An exposed β-strand edge beside a cluster of aromatic rings poses two chemical problems at once: a binder has to satisfy a row of backbone hydrogen bonds while fitting side chains around bulky hydrophobic groups, with charged residues close by. This was the site presented by the target, an acyl-CoA thioesterase from Pseudomonadota, to a 71-residue minibinder. All structures and outcomes here were computed, and none was measured in a lab.

Target sequence: MQMLENKIIQRVEWGDCDAADIVFYPQYFRWFDRATAALFESVGLPVRKLSETYGVLGIPLVDASASFRSPSTYGDDLEITTHIQEWRSKTFVLSHRMMNGDRLAVEGTEIRVWAEKHPTEPGRIRAKRIPDELKALIPAKT

Starting binder: SDYRFRLRANFPRPEEHLPRQVRALVEYLKARYGAELERADERTARFRLADGGRLTVELTDEGIEQYFEFR

Predicted structure:
Amino acid sequence: MQMLENKIIQRVEWGDCDAADIVFYPQYFRWFDRATAALFESVGLPVRKLSETYGVLGIPLVDASASFRSPSTYGDDLEITTHIQEWRSKTFVLSHRMMNGDRLAVEGTEIRVWAEKHPTEPGRIRAKRIPDELKALIPAKT
Amino acid sequence: SDYRFRLRANFPRPEEHLPRQVRALVEYLKARYGAELERADERTARFRLADGGRLTVELTDEGIEQYFEFR
Repeated sequence: MQMLENKIIQRVEWGDCDAADIVFYPQYFRWFDRATAALFESVGLPVRKLSETYGVLGIPLVDASASFRSPSTYGDDLEITTHIQEWRSKTFVLSHRMMNGDRLAVEGTEIRVWAEKHPTEPGRIRAKRIPDELKALIPAKT
Repeated sequence: SDYRFRLRANFPRPEEHLPRQVRALVEYLKARYGAELERADERTARFRLADGGRLTVELTDEGIEQYFEFR
């Protein structure tokens, strides 16, 4: 089954950088979030559509890891590629790579949960089984 | 108890990056989450968040780990 991979371009802005003129590392996790949203949007599922179609609030983060291979500075364009590494029962694993030109800048993974509003406790969320049709719509690498 | 997540940041030369990154991270956490330091030792700092949650920042051999617990 052919894996679906999405690509976005993120320009590094002045406000993304610290006093050493390189990206302040928590910003990379925000860009993972943007890239994940873009992957879902590429198949017609922007975040607001998830509740309409599947009754979930979204795909909250459980875990993220990044290896920062080289720094980037304002004015750089990062090519971010994203794919589903693995679908599980109620969670899924994403893989991200960020290229700065020909240079590898960042490698990362995210684990996210398919979550609905808790049916009886306001403000709480509950994990929910991922529909098989979603898994077919966004084929995983393996 | 209700929502938890972990962020792990790994750097190629952690000792060259960490002092600057940690100082910037602390200021960021104060601004973003209202984080107030409760205790710290050489490798670990624990913060109380404005909403009553908790944040632990831990220095590792490869970088920085953050553990968030929200209510």

In the starting model, the binder's first strand paired with the target strand running from V62 to F68, and its first helix lay over target F24. Each round made substitutions in the template, meaning the best design up to that point. Below, residues belong to the binder unless identified as the target's.

Carrying F11P/R20A, the binder of round 1 formed a far weaker predicted interaction than the template. F11 had rested against target Y25 and F68, while R20 had formed a salt bridge with target D18 and touched target A20. The variant could not be placed reliably. Losing either the aromatic contact or the charge pair could explain this, as could proline's constraint on the backbone.

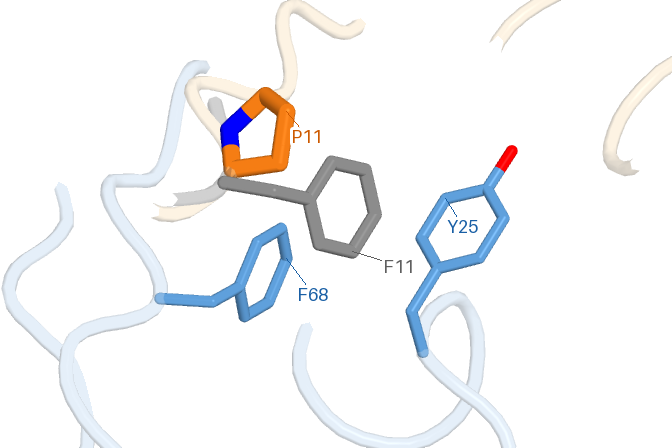
F11P beside target Y25 and F68, with the old side chain in gray, the new one in orange and target residues in blue. Dashes in these pictures mark polar contacts in a single prediction; the text counts only contacts that most of the models share.

In round 2, F5A/A24Y was predicted to weaken binding greatly. F5 had covered target L61 and V62, and A24 had sat against target F24. No dependable arrangement emerged for the variant. It removed hydrophobic surface in one place and added bulk in another, and the two effects could not be separated.

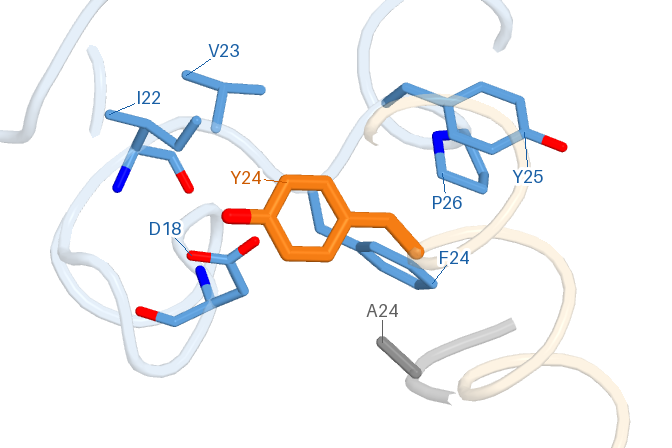
A24Y, with the variant laid onto the earlier design's pose, among target D18, I22, V23, F24, Y25 and P26.

After L7Q/L25F in round 3, the modelled binder held on far more loosely than the template. L7 had made a hydrophobic contact with target F29, whereas L25 had only grazed target F24, Y25 and P26. With the variant's position uncertain, a polar amide facing target F29 and crowding by the new ring were both plausible causes.

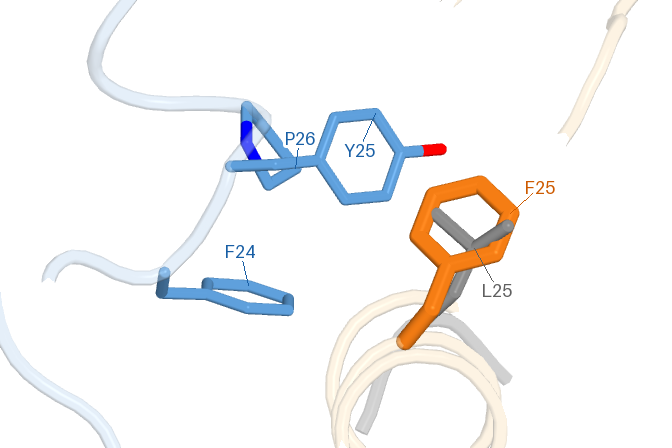
L25F with target F24, Y25 and P26.

The expected effect of A24W in round 4 was that binding got neither stronger nor weaker, so the template was kept. Tryptophan retained alanine's contact with target F24 and also reached target A19. Elsewhere, Y28 gained a contact with target P26, and R8 lost its salt bridge to target D63. Room for so large a ring suggested that F5A had been the greater problem in round 2, although tyrosine need not behave like tryptophan.

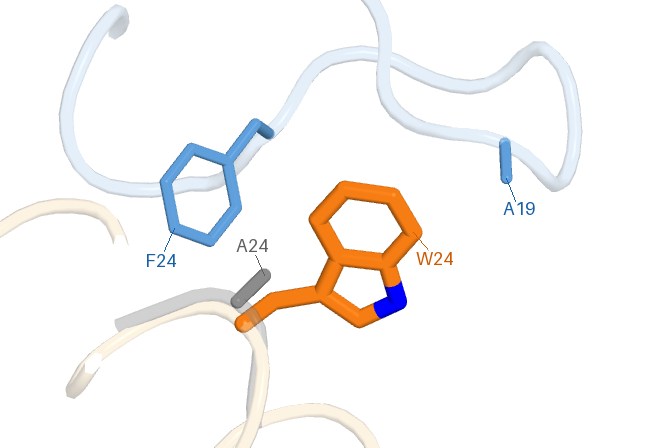
A24W with target A19 and F24.

In round 5, the L7F/N10H variant's computed affinity appeared far lower than the template's. L7 had leaned on target F29, and N10 had paired through its backbone with target A66 and F68, making a further hydrogen bond to the backbone of target A66. The variant found no well-defined placement. Phenylalanine preserved hydrophobicity, so either its shape or the histidine may have disturbed the strand pairing.

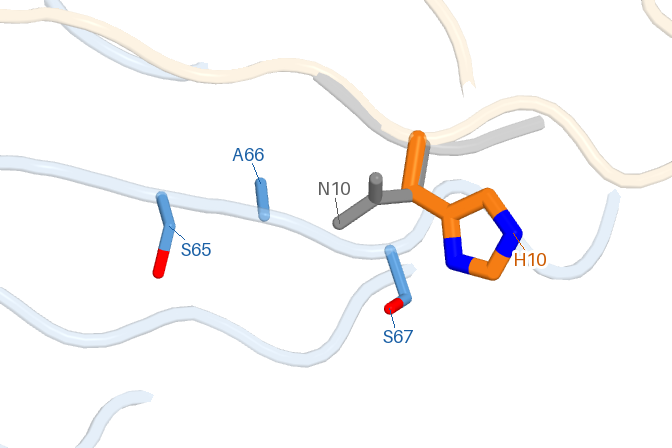
N10H beside target S65, A66 and S67.

With D2S/Q66R, the binder of round 6 made a much weaker modelled interaction than the template. D2 had formed a salt bridge with target R124, and Q66 a hydrogen bond with target Y25. The new complex was too uncertain to read. Both polar contacts were at risk, and the shift toward positive charge may have suited a site bearing arginines poorly.

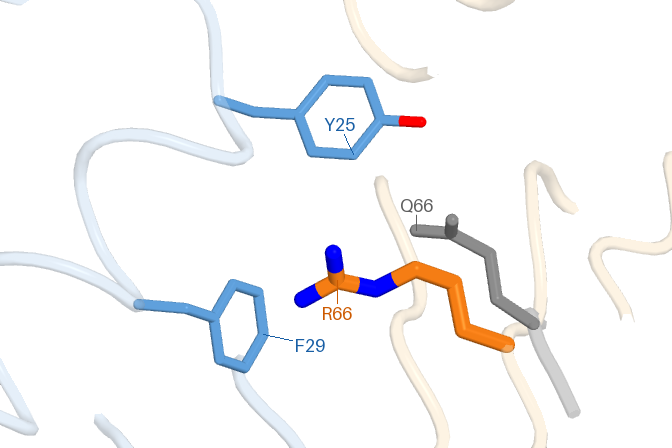
Q66R with target Y25 and F29.

R8D, alone in round 7, sharply weakened predicted binding. R8 had paired its backbone with target A64 and A66, lain against target S65 and formed a salt bridge with target D63. The variant had no credible bound position. Since that bridge had vanished harmlessly in round 4, its loss seemed an insufficient explanation. Aspartate probably also repelled target D63 and, as a poor strand former, unsettled the pairing.

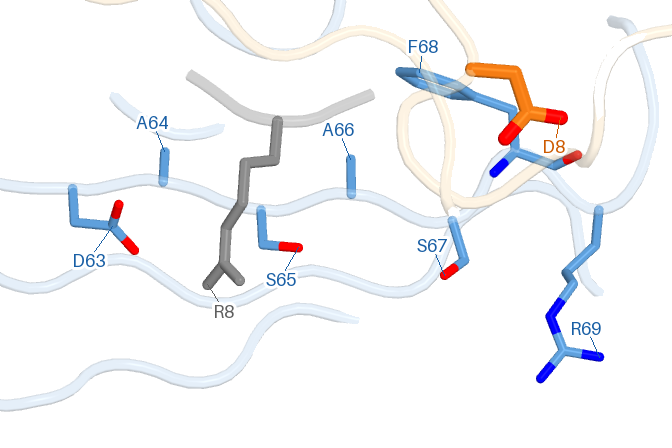
R8D, with the variant laid onto the earlier design's pose, along target D63, A64, S65, A66, S67, F68 and R69.

After R4A in round 8, the binder was predicted to hold the target more tightly, and this variant became the template. Both arginine and alanine only brushed target L61 and V62, and R6 lost its salt bridge to target D63, so the contacts did not explain the gain. Shedding a long, charged side chain that did little at the interface may have helped indirectly.

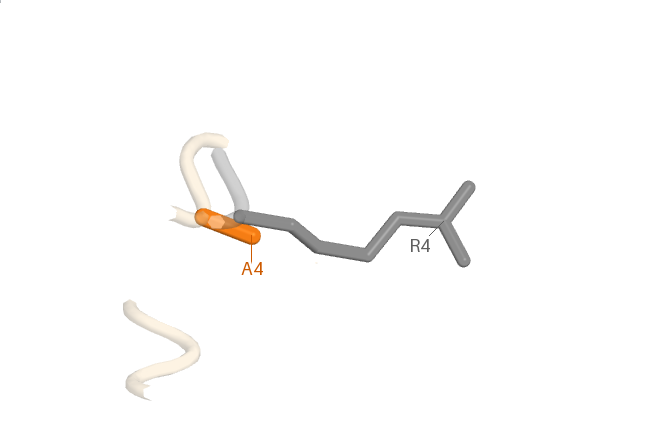
R4A, with no target residue close enough to be drawn.

The predicted effect of L7D/R71T in round 9 was much weaker binding than that of the new template. L7 had contacted target F29, while R71, at the end of the chain, had scarcely reached target G123. The variant could not be positioned with any certainty. Burying a carboxylate against an aromatic ring seemed the likelier cause, though L7D was not tested alone.

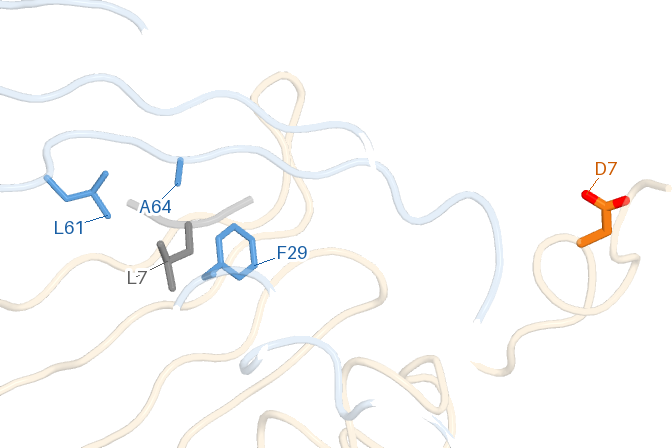
L7D, with the variant laid onto the earlier design's pose, near target F29, L61 and A64.

In round 10, the Y28Q variant's modelled affinity fell far below the template's. In the template, this helix tyrosine lay against target F24 and P26; with glutamine there, no trustworthy complex emerged. A flexible amide presumably could not replace the broad, flat face that tyrosine offered to those two rings.

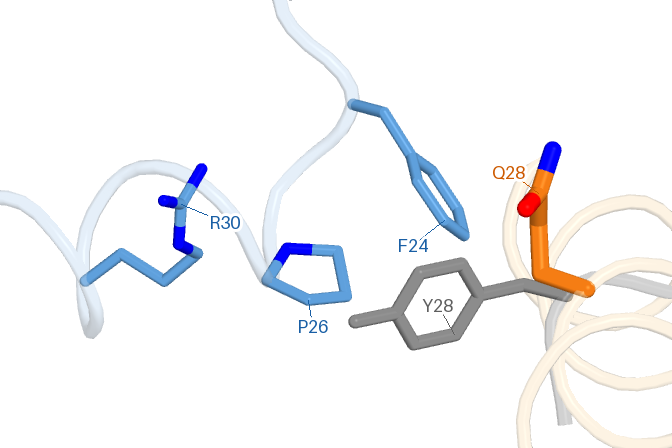
Y28Q with target F24, P26 and R30.

Carrying L25F/I64L in round 11, the binder formed a far weaker predicted interaction than the template. F25 kept leucine's contacts with target F24 and Y25 and added target P26, while L64 met target Y25 as isoleucine had. Q66 also came to rest against target Y25, and R32 no longer sat near the like charge of target R30. These apparently favorable changes did not account for the loss. Strain around target Y25 was one possibility, and extra contacts were evidently no guarantee of a better fit.

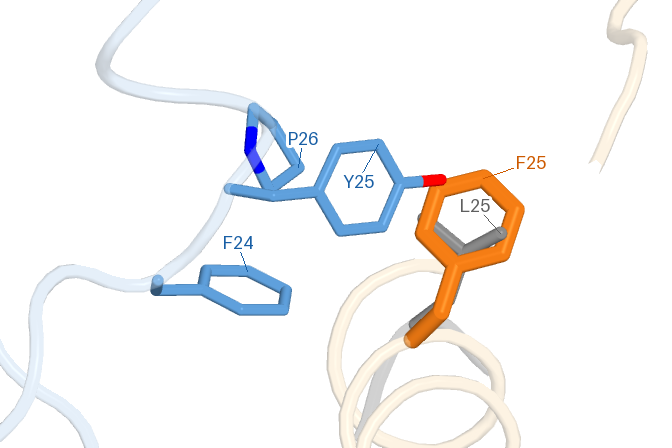
L25F beside target F24, Y25 and P26.

In round 12, D2A had essentially no effect on predicted binding and was not adopted. In the template, D2 lay against target G123 and R124, whereas alanine only skimmed target G123, R124 and I125. R8 also lost its salt bridge to target D63. The aspartate therefore seemed to contribute little.

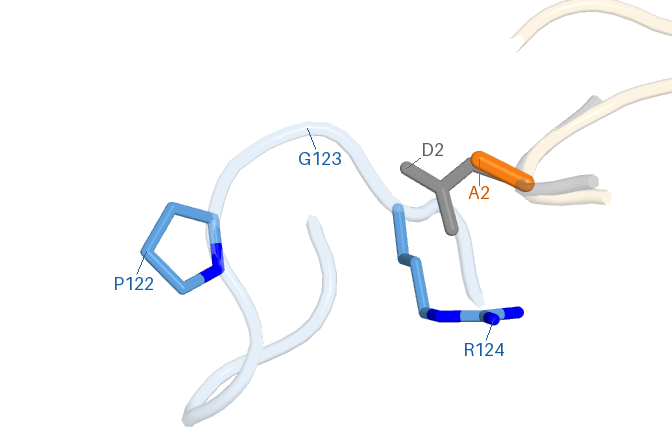
D2A with target P122, G123 and R124.

After D2E in round 13, the modelled binder held on about as tightly as the template, which stayed in place. The longer glutamate gave up the contact with target G123 but stayed against target R124 and formed a salt bridge with it. A charge pair at the rim of an interface competes with water, which may be why it brought no benefit. This tolerance at position 2 also made Q66R the stronger suspect in round 6.

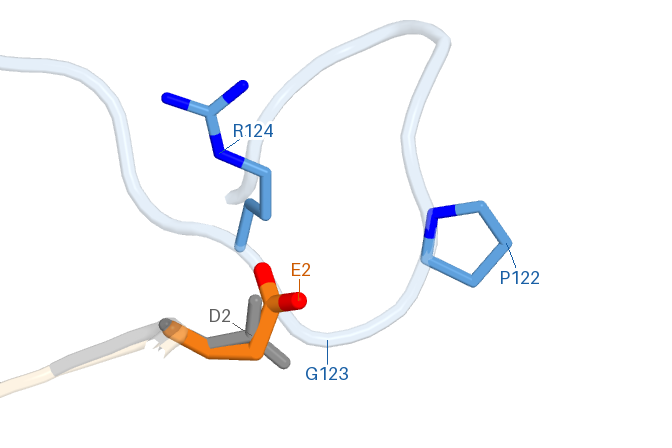
D2E with target P122, G123 and R124.

The expected effect of R8Y/I64F in round 14 was that binding got far weaker. R8 had engaged target D63 and S65 from within the paired strand, and I64 had touched target Y25. The prediction settled on no clear arrangement. Tyrosine removed the positive charge opposite target D63, and phenylalanine may have crowded target Y25; either could have contributed.

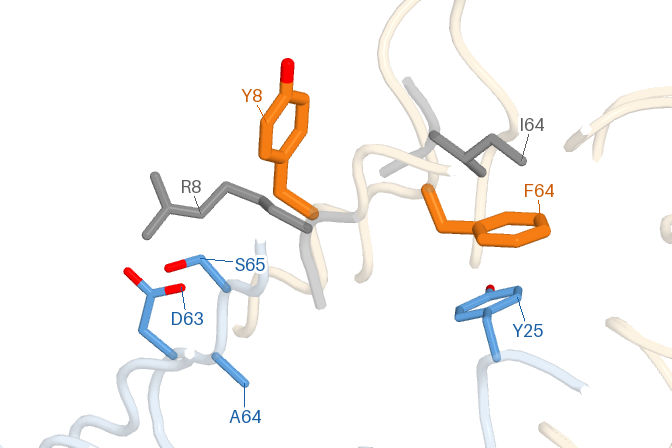
R8Y/I64F with target Y25, D63, A64 and S65.

In round 15, the R8H/A9V variant appeared to have much lower computed affinity than the template. R8 had reached target D63, and the methyl group of A9 had nestled against target Y25 and F68. No reliable contacts could be read for the variant. Histidine is shorter than arginine and mostly neutral, while valine needs more room than alanine, so both substitutions were plausible causes.

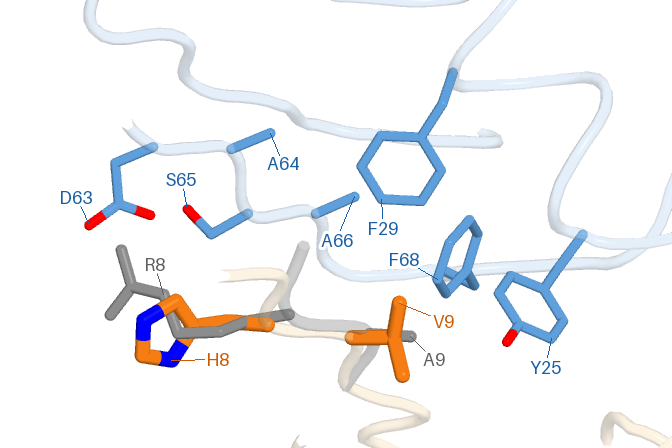
R8H/A9V with target Y25, F29, D63, A64, S65, A66 and F68.

With N10S in round 16, the predicted interaction roughly matched that of the template, which was retained. Serine kept the backbone pairing with target A66 and F68 but lost asparagine's additional hydrogen bonds to target S65 and the backbone of target A66. The main chain thus seemed to do most of the work at this position.

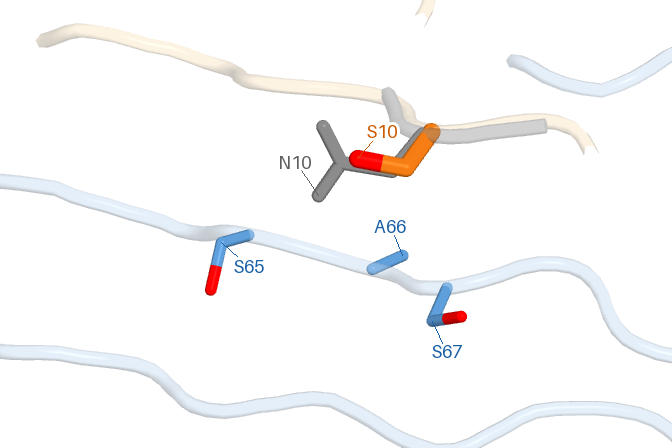
N10S beside target S65, A66 and S67.

A9M, in round 17, was predicted to weaken binding severely. Alanine had fitted against target Y25 and F68, and the methionine variant had no convincing placement. The space between the paired strand and those rings probably admitted only a small side chain, a reading that also fitted the valine variant of round 15.

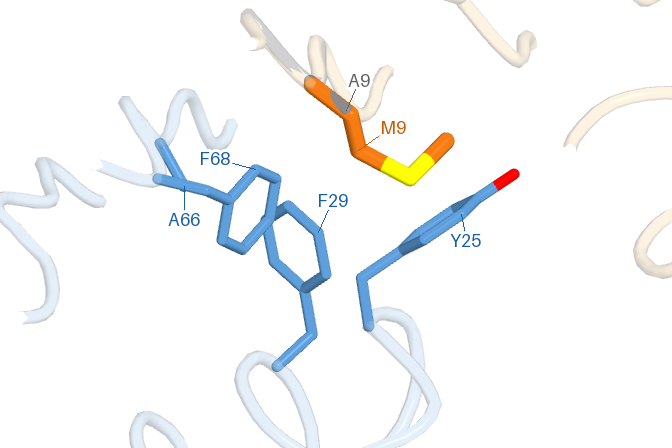
A9M with target Y25, F29, A66 and F68.

After D2A/L55V in round 18, the binder was predicted to grip the target more tightly than the template, and both substitutions were kept. A2 made only glancing contact with target G123, R124 and I125, where aspartate had rested against the first two. Position 55, in the fourth strand, had no persistent target contact as leucine or valine, so the contacts at these positions left the gain unexplained. Because D2A alone had been neutral, L55V or the combination was implicated, perhaps through valine's preference for strands or adjusted packing within the binder.

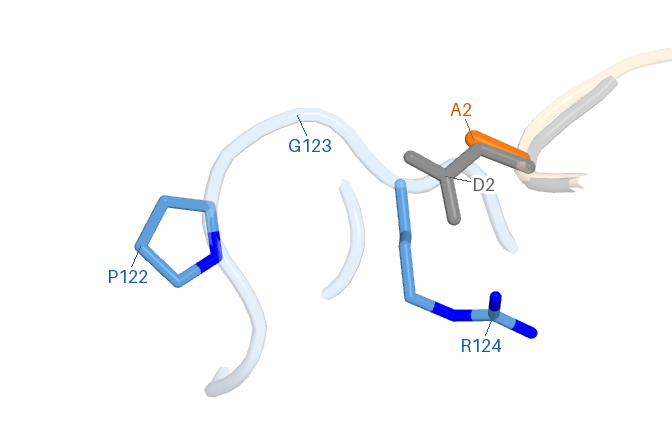
D2A beside target P122, G123 and R124.

The best design overall carried D2A/R4A/L55V, with a confidently modelled interface and stronger predicted binding than the starting binder.

Final binder: SAYAFRLRANFPRPEEHLPRQVRALVEYLKARYGAELERADERTARFRLADGGRVTVELTDEGIEQYFEFR

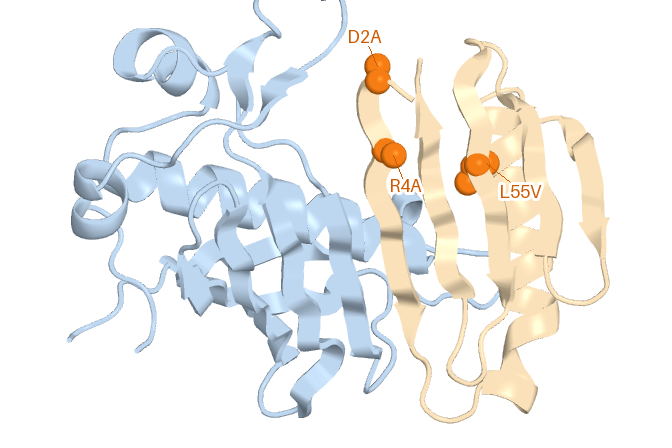
The whole final complex, with the target in pale blue, the binder in pale orange and the side chains that differ from the start as orange spheres.

The predictions favored a binder that extended the target's sheet, pairing the backbone of positions 6, 8 and 10 with target V62, A64, A66 and F68. Single substitutions gave the clearest side-chain preferences: arginine over aspartate at 8, opposite target D63; a small alanine at 9, against target Y25 and F68; and an aromatic tyrosine at 28, over target F24. Paired substitutions suggested, less firmly, keeping hydrophobic F5, L7, F11, L25 and I64, along with R20 for target D18 and Q66 for target Y25. Y3, which contacted target P60, L61 and I125, was never varied.

The changes to avoid were an acid at 8, bulk at 9, loss of the ring at 28 and, probably, polar residues at 7 or crowding around target Y25. Position 10 tolerated serine and position 24 tryptophan, while a salt bridge from position 2 added no evident benefit. The predicted gains came with smaller side chains at positions with little or no hold on the target, while the residues of the central interface stayed as they were.